The target is a helix-turn-helix transcriptional regulator from Bacillota.

Target sequence (possibly one domain of the protein): MENRIKNLRKPFGLSQHRLGKRSGVTRKTINRIETENTVPTLNVTNDIANALGVCICQVFDLDGTGHYKCLNCNCGNN

Starting minibinder: SVRAAKRAEKAAKGASPAEKEKLLAKLLSQLEDIRDDIQYIKFEEGKPLSRADRREFYREARAIRKAANAINPKSPLAKRIRRLYREVMRLMA

A model of the two together, with the target as the first chain:
């Protein structure tokens, strides 16, 4: 599953370690998701999105389209 | 991660020069993340690296350097990776 974690965390100066602390997961888990496209559990996925302050569909390519859009709510005003 | 570095090395076999440069850019980015994490732990948190963290950072950094040298050791990106590797080792000392 593709993701935008690195693109979303770097503008805030968040290292993988710091994002892991905010998300309640290890740096190793963040690194695996970013570099290996490992699919996290729903809880981990939600915790990462909350730590980044964005909707989960903006972080992960949930529908496989690469658009990172939430089709079921008004996230992103579209 | 160590697996991602090994996959990059394998993917480079038979790859075009442009594809090799893209793989090297990804390896460089992974090594920069390692440096940033070590810097954050040591200087923002003010804590020494645990023995387990040090070993894992070392394994990852070494795998990235090995992959870069196998992909194209003469590339400017591979030279940058080797320089950053030395910086990472110094930070962990």
């Amino acid at each position: 599953m593709e993701n935008r974690i690195k693109n979303l965390r770097k503008p805030f100066g968040l290292s993988q370690h710091r994002l892991g602390k905010r998300s309640g997961v290890t740096r190793k888990t963040i690194n695996r998701i970013e570099t290996e496209n490992t699919v996290p559990t729903l809880n981990v996925t939600n915790d990462i999105a909350n730590a980044l302050g964005v909707c989960i569909c903006q972080v992960f390519d949930l529908d496989g389209t690469g658009h990172y859009k939430c089709l079921n709510c008004n996230c992103g005003n579209n | 991660s160590v697996r991602a570095a090994k996959r990059a090395e394998k993917a480079a076999k038979g790859a075009s020069p442009a594809e090799k440069e893209k793989l090297l850019a990804k390896l460089l980015s992974q090594l920069e993340d390692i440096r940033d994490d070590i810097q954050y732990i040591k200087f923002e948190e003010g804590k020494p690296l645990s023995r387990a963290d040090r070993r894992e950072f070392y394994r990852e950094a070494r795998a990235i350097r090995k992959a870069a040298n196998a992909i194209n050791p003469k590339s400017p990106l591979a030279k940058r990776i080797r320089r950053l590797y030395r910086e990472v080792m110094r930070l962990m000392a």

All structures and effects described here are computed predictions, evaluated where the two proteins meet, and none is measured.

## Trial 1: Asp37Tyr

Substituting Asp37Tyr in the binder's second helix has a negative predicted effect. Asp37 hydrogen-bonds to the target's Ser15 and to the backbone of its Gln16 and His17, and forms a salt bridge with its Arg27. Tyrosine is uncharged and probably too bulky for this polar niche. The model cannot place the variant reliably, so the starting design remains the current lead.

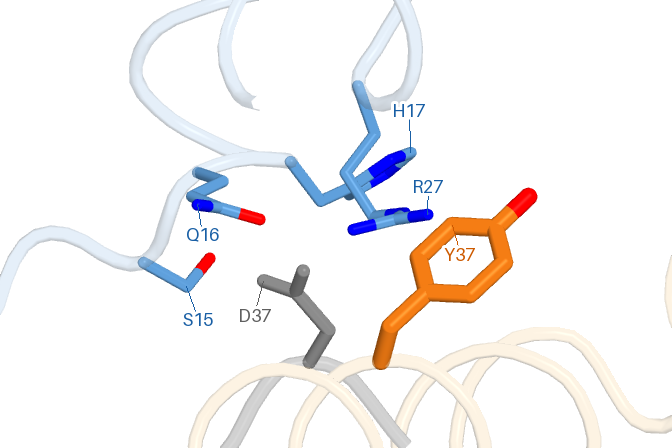
Asp37Tyr, with the old side chain in gray, the new one in orange and the target's Ser15, Gln16, His17 and Arg27 in blue. Here and below, any dashes link polar atoms that lie close in one sampled model; the text follows the consensus of the predictions, so the two can differ.

## Trial 2: Arg7Ser and Asp33Leu

With Arg7Ser and Asp33Leu, the binder comes out behind in the prediction, and its position is uncertain. Binder Arg7 only grazes the target's Glu36, whereas Asp33 forms salt bridges with the target's Lys6 and Arg9. Leucine cannot pair with those charges, making it the likelier cause, though the substitutions are not separated.

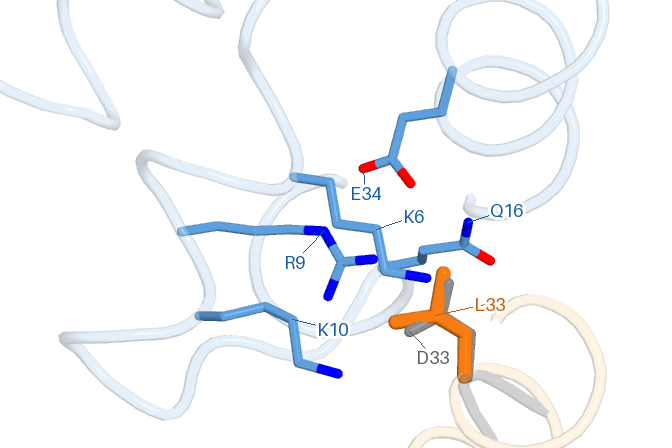
Asp33Leu, overlaid on the earlier pose, near the target's Lys6, Arg9 and Gln16.

## Trial 3: Arg3Gln, Ser29Asp and Asp36Phe

Together, Arg3Gln, Ser29Asp and Asp36Phe are predicted to destabilize the complex. In the current lead, Arg3 rests against the target's Glu36, Ser29 hydrogen-bonds to the target's Lys6, and Asp36 just brushes the target's Ser15. Without a dependable structure for the variant, the loss cannot be traced to any one of them.

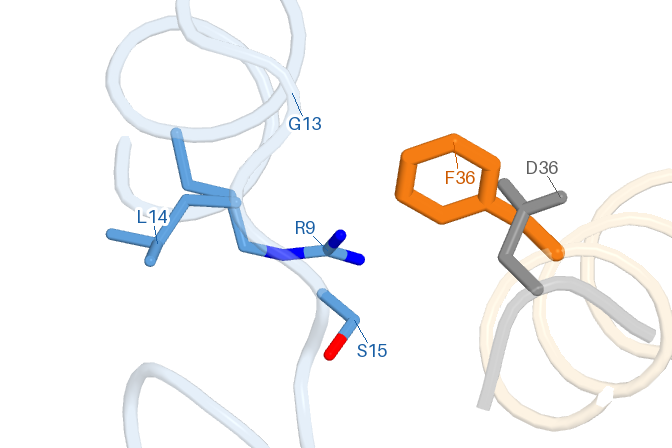
Asp36Phe beside the target's Arg9, Gly13, Leu14 and Ser15.

## Trial 4: Asp33Asn

Asp33Asn makes the binder less likely to bind, by the model, and leaves its placement in doubt. Asparagine keeps roughly the shape of aspartate but drops the charge. This suggests that the salt bridges to the target's Lys6 and Arg9 outweigh any repulsion from its nearby Glu34.

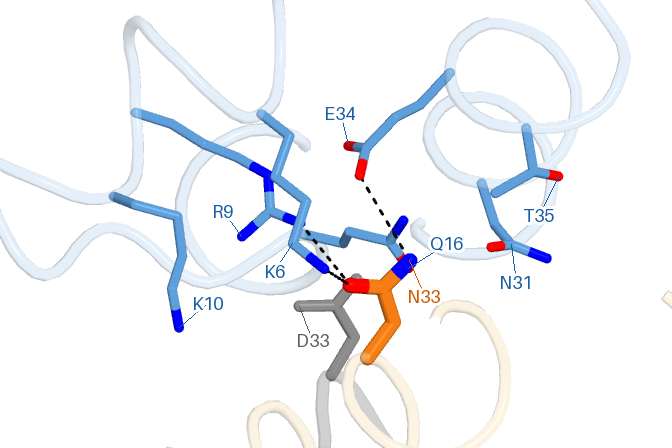
Asp33Asn among the target's Lys6, Arg9, Lys10 and Glu34.

## Trial 5: Arg3Pro, Asp33Asn and Arg80Lys

For Arg3Pro, Asp33Asn and Arg80Lys combined, the predicted effect is negative, with no trustworthy pose. Proline replaces a side chain that touches the target's Glu36 and may disturb the binder's first helix, while binder Arg80 has no lasting contact with the target. Asp33Asn already loses on its own, and its companions do not rescue it.

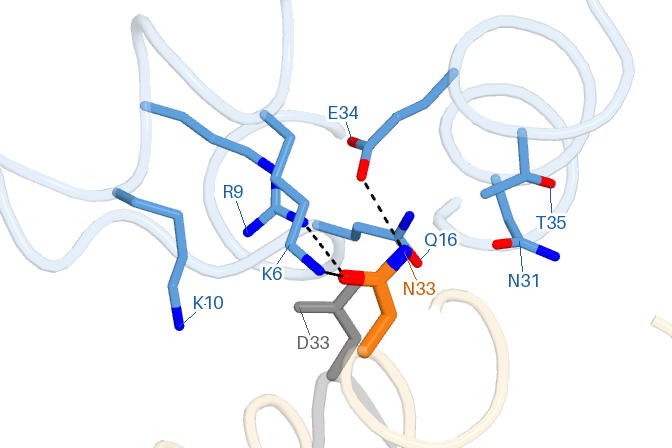
Asp33Asn with the target's Lys6, Arg9, Gln16 and Glu34.

## Trial 6: Asp37Gln and Glu45Ser

The Asp37Gln and Glu45Ser variant falls far behind in the prediction. Binder Glu45 hydrogen-bonds to the target's His17 and pairs with its Lys21, while Asp37 pairs with the target's Arg27. Removing both acids plausibly weakens the attraction to this basic surface, and glutamine may be too long at position 37. The new arrangement is too uncertain to confirm either idea.

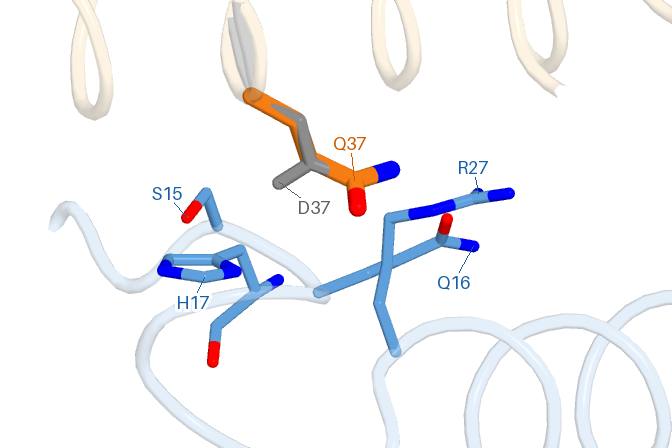
Asp37Gln, superimposed on the earlier pose, beside the target's Ser15, Gln16, His17 and Arg27.

## Trial 7: Gln30Phe

Gln30Phe is predicted to destabilize the complex. Gln30, in the binder's second helix, lies against the target's Thr35. A rigid aromatic ring may fit there less easily than a flexible amide, but the variant docks ambiguously, and this modest contact does not settle the cause.

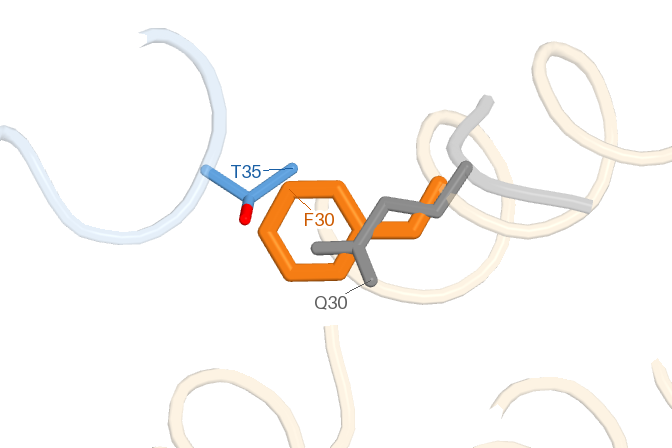
Gln30Phe next to the target's Thr35.

## Trial 8: Gln30Met, Ile41Glu and Glu45Arg

A binder carrying Gln30Met, Ile41Glu and Glu45Arg is less likely to bind, according to the model, which finds no convincing orientation for it. The substitutions alter the contact with the target's Thr35, put a charge where Ile41 leans on the target's His17, and turn the acidic partner of the target's Lys21 into a base. Any of these could contribute.

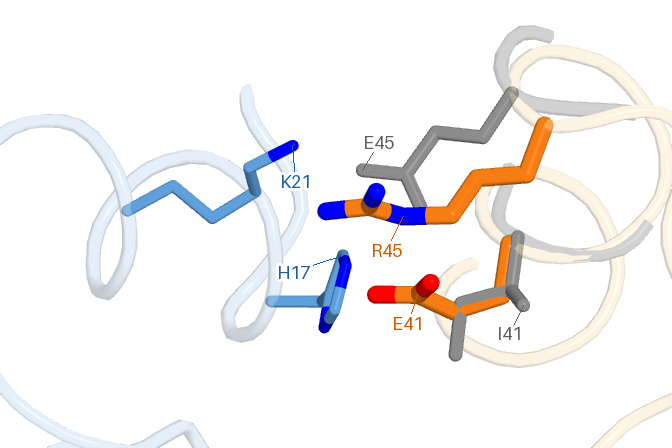
Ile41Glu and Glu45Arg, overlaid on the earlier pose, with the target's His17 and Lys21.

## Trial 9: Tyr40Thr

The predicted effect of Tyr40Thr is strongly positive. Binder Tyr40 lies across the target's His17 and Arg18. The smaller threonine still touches that histidine and hydrogen-bonds to the target's Ser15, a bond that binder Asp37 gives up. Binder Glu44 also gains a salt bridge with the target's Arg18, perhaps because the ring is out of the way. This variant becomes the current lead.

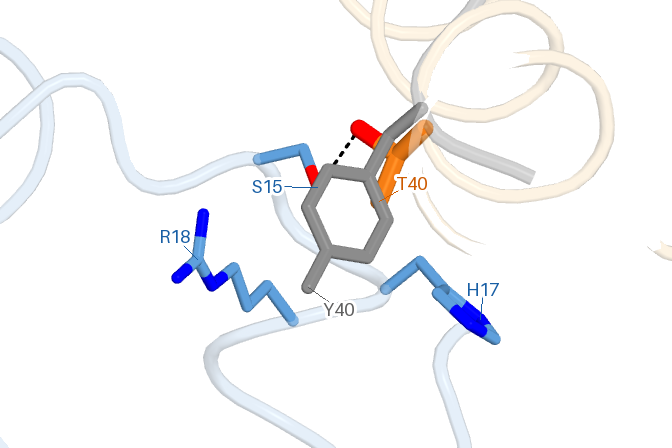
Tyr40Thr beside the target's Ser15, His17 and Arg18.

## Trial 10: Asp36His and Asp37Ser

Asp36His with Asp37Ser comes out ahead in the prediction. Binder Asp36, which pairs with the target's Lys10 in the current lead, gives way to a histidine that hydrogen-bonds to the target's Gly13 backbone and touches its Ser15. Binder Ser37 cannot form aspartate's salt bridge with the target's Arg27, but still touches that residue and bonds to the target's His17 backbone.

Elsewhere, binder Glu56 meets the target's Lys28, and binder Ser1 loses a backbone hydrogen bond to the target's Thr35. A small polar residue evidently suffices at position 37, although the credit cannot be divided. Both substitutions enter the current lead.

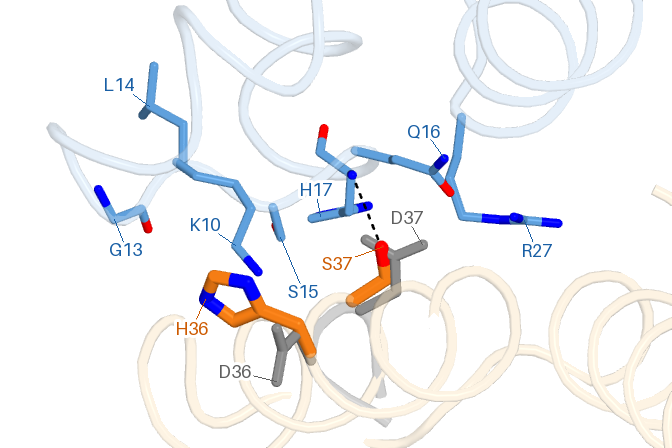
Asp37Ser and Asp36His with the target's Lys10, Gly13, Ser15, His17 and Arg27.

## Trial 11: Phe57Lys

Phe57Lys is predicted to destabilize the complex greatly. Phe57, in the binder's third helix, sits against the target's Arg27. Lysine would replace that nonpolar surface with a positive charge next to another positive charge. Repulsion is a reasonable inference, though the model no longer settles on a pose.

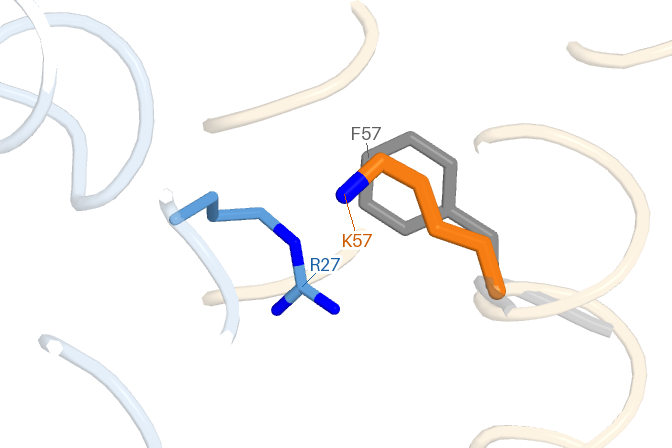
Phe57Lys, superimposed on the earlier pose, beside the target's Arg27.

## Trial 12: His36Asp, Glu56Asp and Phe57Leu

By the model, His36Asp, Glu56Asp and Phe57Leu make the binder more likely to bind. Restoring Asp36 trades the histidine's contacts for the salt bridge with the target's Lys10. Binder Asp56 forms a salt bridge with the target's Lys28, which the longer glutamate only touched, and Leu57 keeps a nonpolar contact with the target's Arg27. Binder Ser1 regains its backbone bond to the target's Thr35.

Better charge pairing may explain the gain, but no substitution is tested alone. All three are carried into the current lead.

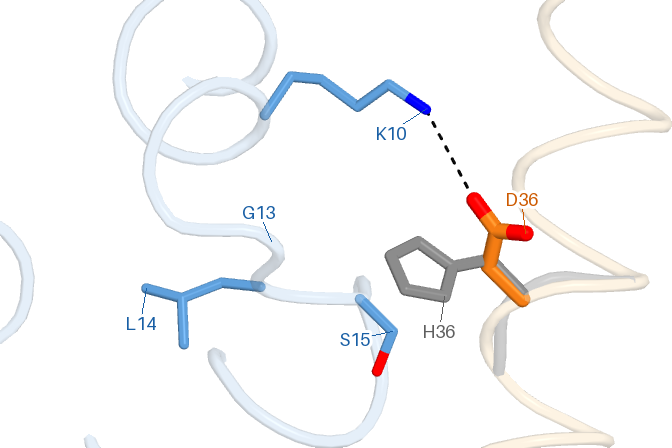
His36Asp near the target's Lys10, Gly13, Leu14 and Ser15.

## Trial 13: Ser37Arg and Glu45Gln

Ser37Arg plus Glu45Gln has a strongly negative predicted effect. Arginine would put a long, positive side chain where serine fits between the target's His17 backbone and Arg27. Glutamine at position 45 cannot keep the salt bridge with the target's Lys21. Both plausibly suit this basic surface poorly, but the variant's binding mode is unresolved.

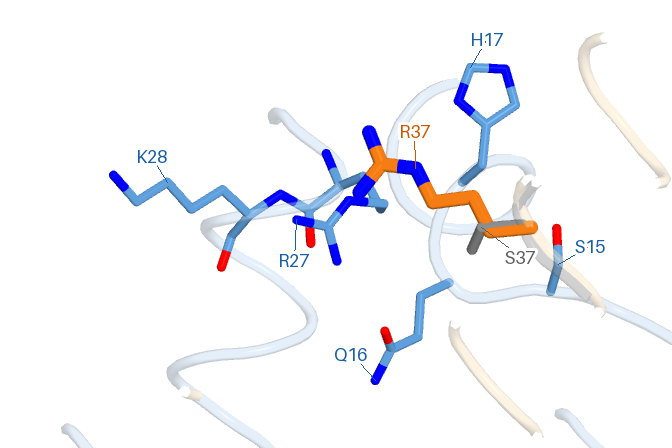
Ser37Arg, overlaid on the earlier pose, near the target's His17, Arg27 and Lys28.

## Trial 14: Ser29Asp, Asp36Gln and Ile41Thr

Combining Ser29Asp, Asp36Gln and Ile41Thr leaves the binder well behind in the prediction. Binder Asp29 exchanges serine's hydrogen bonds to the target's Lys6 for a salt bridge. Gln36 abandons the target's Lys10 for its Gly13 backbone and Ser15, while Thr41 adds a hydrogen bond to the target's His17.

These contacts look reasonable and do not explain so large a loss. Giving up the Lys10 pairing or some of isoleucine's nonpolar surface may play a part.

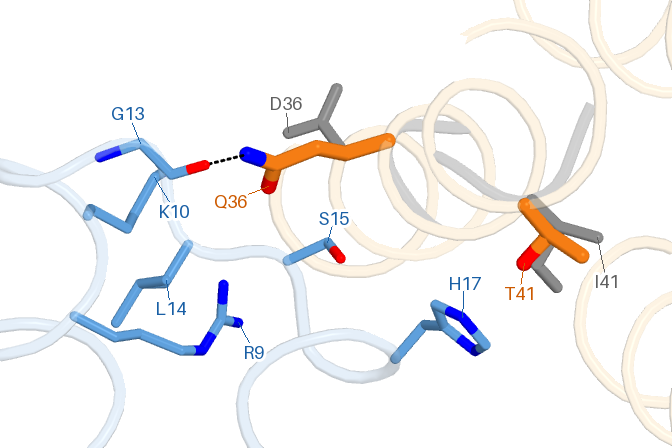
Asp36Gln and Ile41Thr with the target's Lys10, Gly13, Ser15 and His17.

## Trial 15: Ser1Thr and Leu57Gln

The model finds the Ser1Thr and Leu57Gln variant much less likely to bind. At the binder's N-terminus, Ser1 hydrogen-bonds to the target's Asn31, Thr35 and Glu36, whereas threonine bonds only to the last of these. Binder Gln57 still touches the target's Arg27, but with a more polar side chain. Either change could be costly, and a new hydrogen bond from binder Glu60 to the target's Asn31 does not compensate.

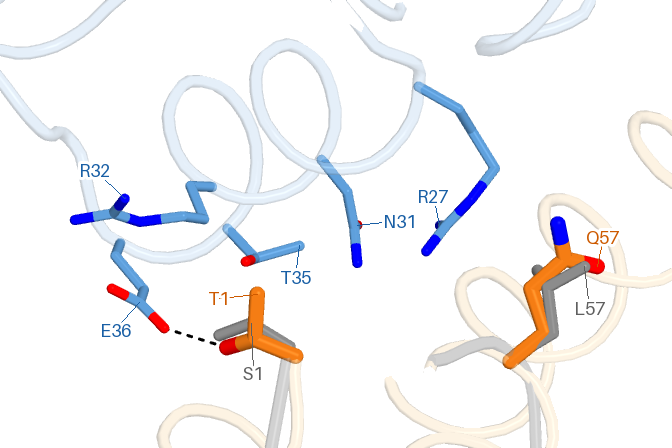
Ser1Thr and Leu57Gln with the target's Arg27, Asn31, Thr35 and Glu36.

## Trial 16: Arg3Phe

With Arg3Phe, the predicted effect is negative. Binder Arg3 rests against the target's Glu36, but phenylalanine only skims the target's Asn37. Binder Ser1 loses its hydrogen bonds to the target's Thr35 and Glu36. New bonds form from binder Ser1 and Arg7 to the target's Asn37, and from Arg7 to the target's Thr35 backbone, yet fall short. Arg3 may help hold the N-terminus in a more favorable position.

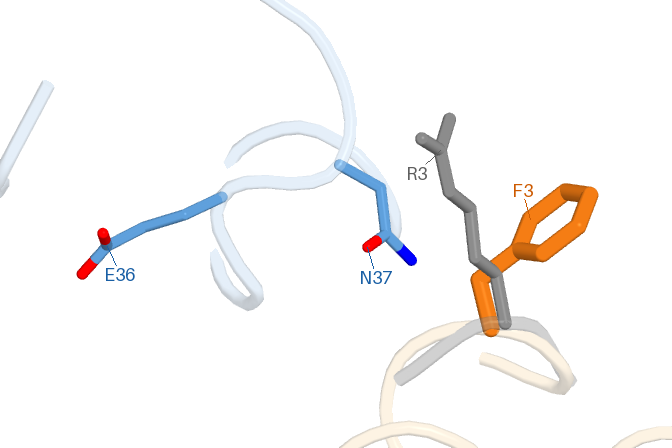
Arg3Phe near the target's Glu36 and Asn37.

## Trial 17: Ser37Asp and Thr40Tyr

Ser37Asp and Thr40Tyr, which restore both starting residues, are predicted to destabilize the complex substantially. Binder Asp37 again bonds to the target's Ser15 and Gln16 backbone, though without a salt bridge to its Arg27. Tyr40 lacks threonine's bond to the target's Ser15, and binder Glu44 loses its pairing with the target's Arg18. This mirrors trial 9 and suggests that tyrosine accounts for much of the loss, although the aspartate may contribute.

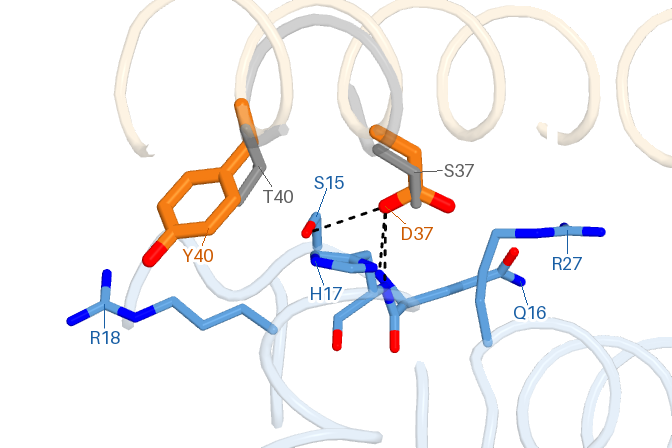
Ser37Asp and Thr40Tyr beside the target's Ser15, His17, Arg18 and Arg27.

## Trial 18: Glu60Lys

Glu60Lys puts the binder far behind in the prediction and makes its placement unreliable. Glu60, in the third helix, supplies the current lead's salt bridge to the target's Arg27. Reversing the charge probably turns attraction into repulsion, echoing the result with lysine at binder position 57.

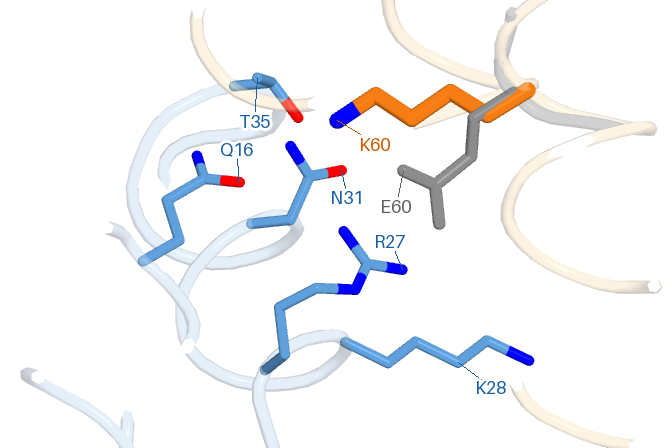
Glu60Lys, superimposed on the earlier pose, near the target's Arg27, Lys28 and Asn31.

## Trial 19: Arg3Gln, Leu57Glu and Glu60Gln

Taken together, Arg3Gln, Leu57Glu and Glu60Gln have a large negative predicted effect. The salt bridge to the target's Arg27 moves from binder position 60 to Glu57, while Gln60 keeps a hydrogen bond to that arginine. Binder Gln3 scarcely reaches the target's Glu36, and Ser1 loses its bonds to the target's Asn31 and Thr35. The loosened N-terminus, the loss of nonpolar leucine and the relocated charge are all possible causes.

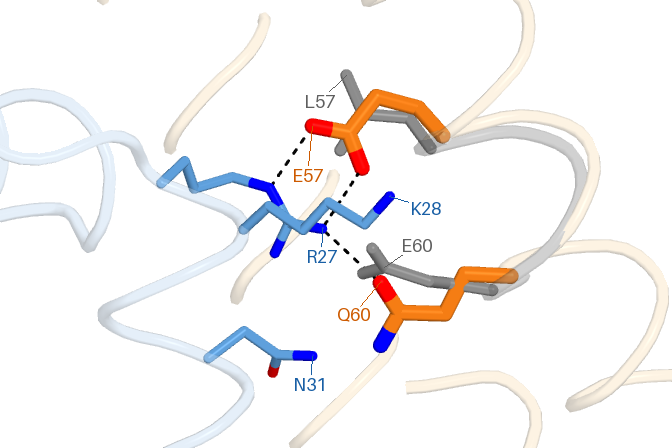
Glu60Gln and Leu57Glu with the target's Arg27, Lys28 and Asn31.

## The resulting design

The best design overall is the lead from trial 12, carrying Asp37Ser, Tyr40Thr, Glu56Asp and Phe57Leu. It comes out far ahead of the starting binder in the prediction, and its interface is modelled with confidence.

Its sequence: SVRAAKRAEKAAKGASPAEKEKLLAKLLSQLEDIRDSIQTIKFEEGKPLSRADRRDLYREARAIRKAANAINPKSPLAKRIRRLYREVMRLMA

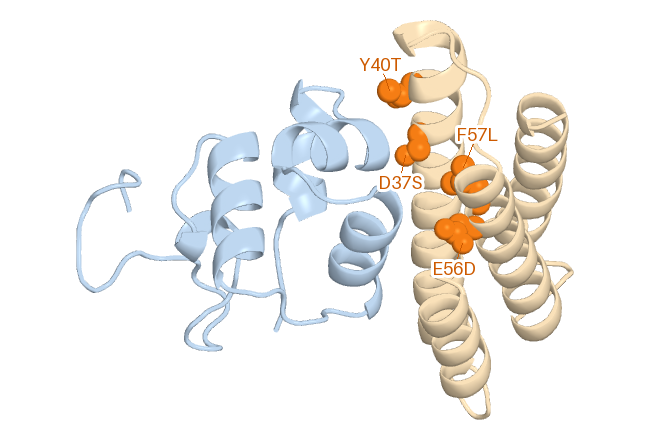
The whole final complex, with the target in pale blue, the binder in pale orange and side chains that differ from the start as orange spheres.

## What this target wants from a binder

The predictions favor acidic side chains facing the target's basic residues. Binder Asp33 pairs with the target's Lys6, Arg9 and Lys10, and binder Asp36 also reaches that Lys10. Binder Glu44, Glu45, Asp56 and Glu60 pair with the target's Arg18, Lys21, Lys28 and Arg27, respectively. Single substitutions support the need for an acid at positions 33 and 60, while the others rest on contacts or combined changes.

Near the target's Ser15 and His17, the model prefers small hydroxyl-bearing residues: threonine at binder position 40, the clearest individual gain, and serine at 37. The best design also keeps nonpolar Ile41 against the target's His17 and Leu57 against its Arg27. Binder Ser1, Arg3 and Gln30 hold the patch around the target's Thr35 and Glu36, and Ser29 bonds to the target's Lys6.

The predictions argue against aromatic rings at binder positions 3, 30, 37 and 40, neutralizing Asp33, and placing positive charges beside the target's Arg27. They also caution against judging a substitution by its new polar bonds alone, since several variants gain such bonds and still come out behind.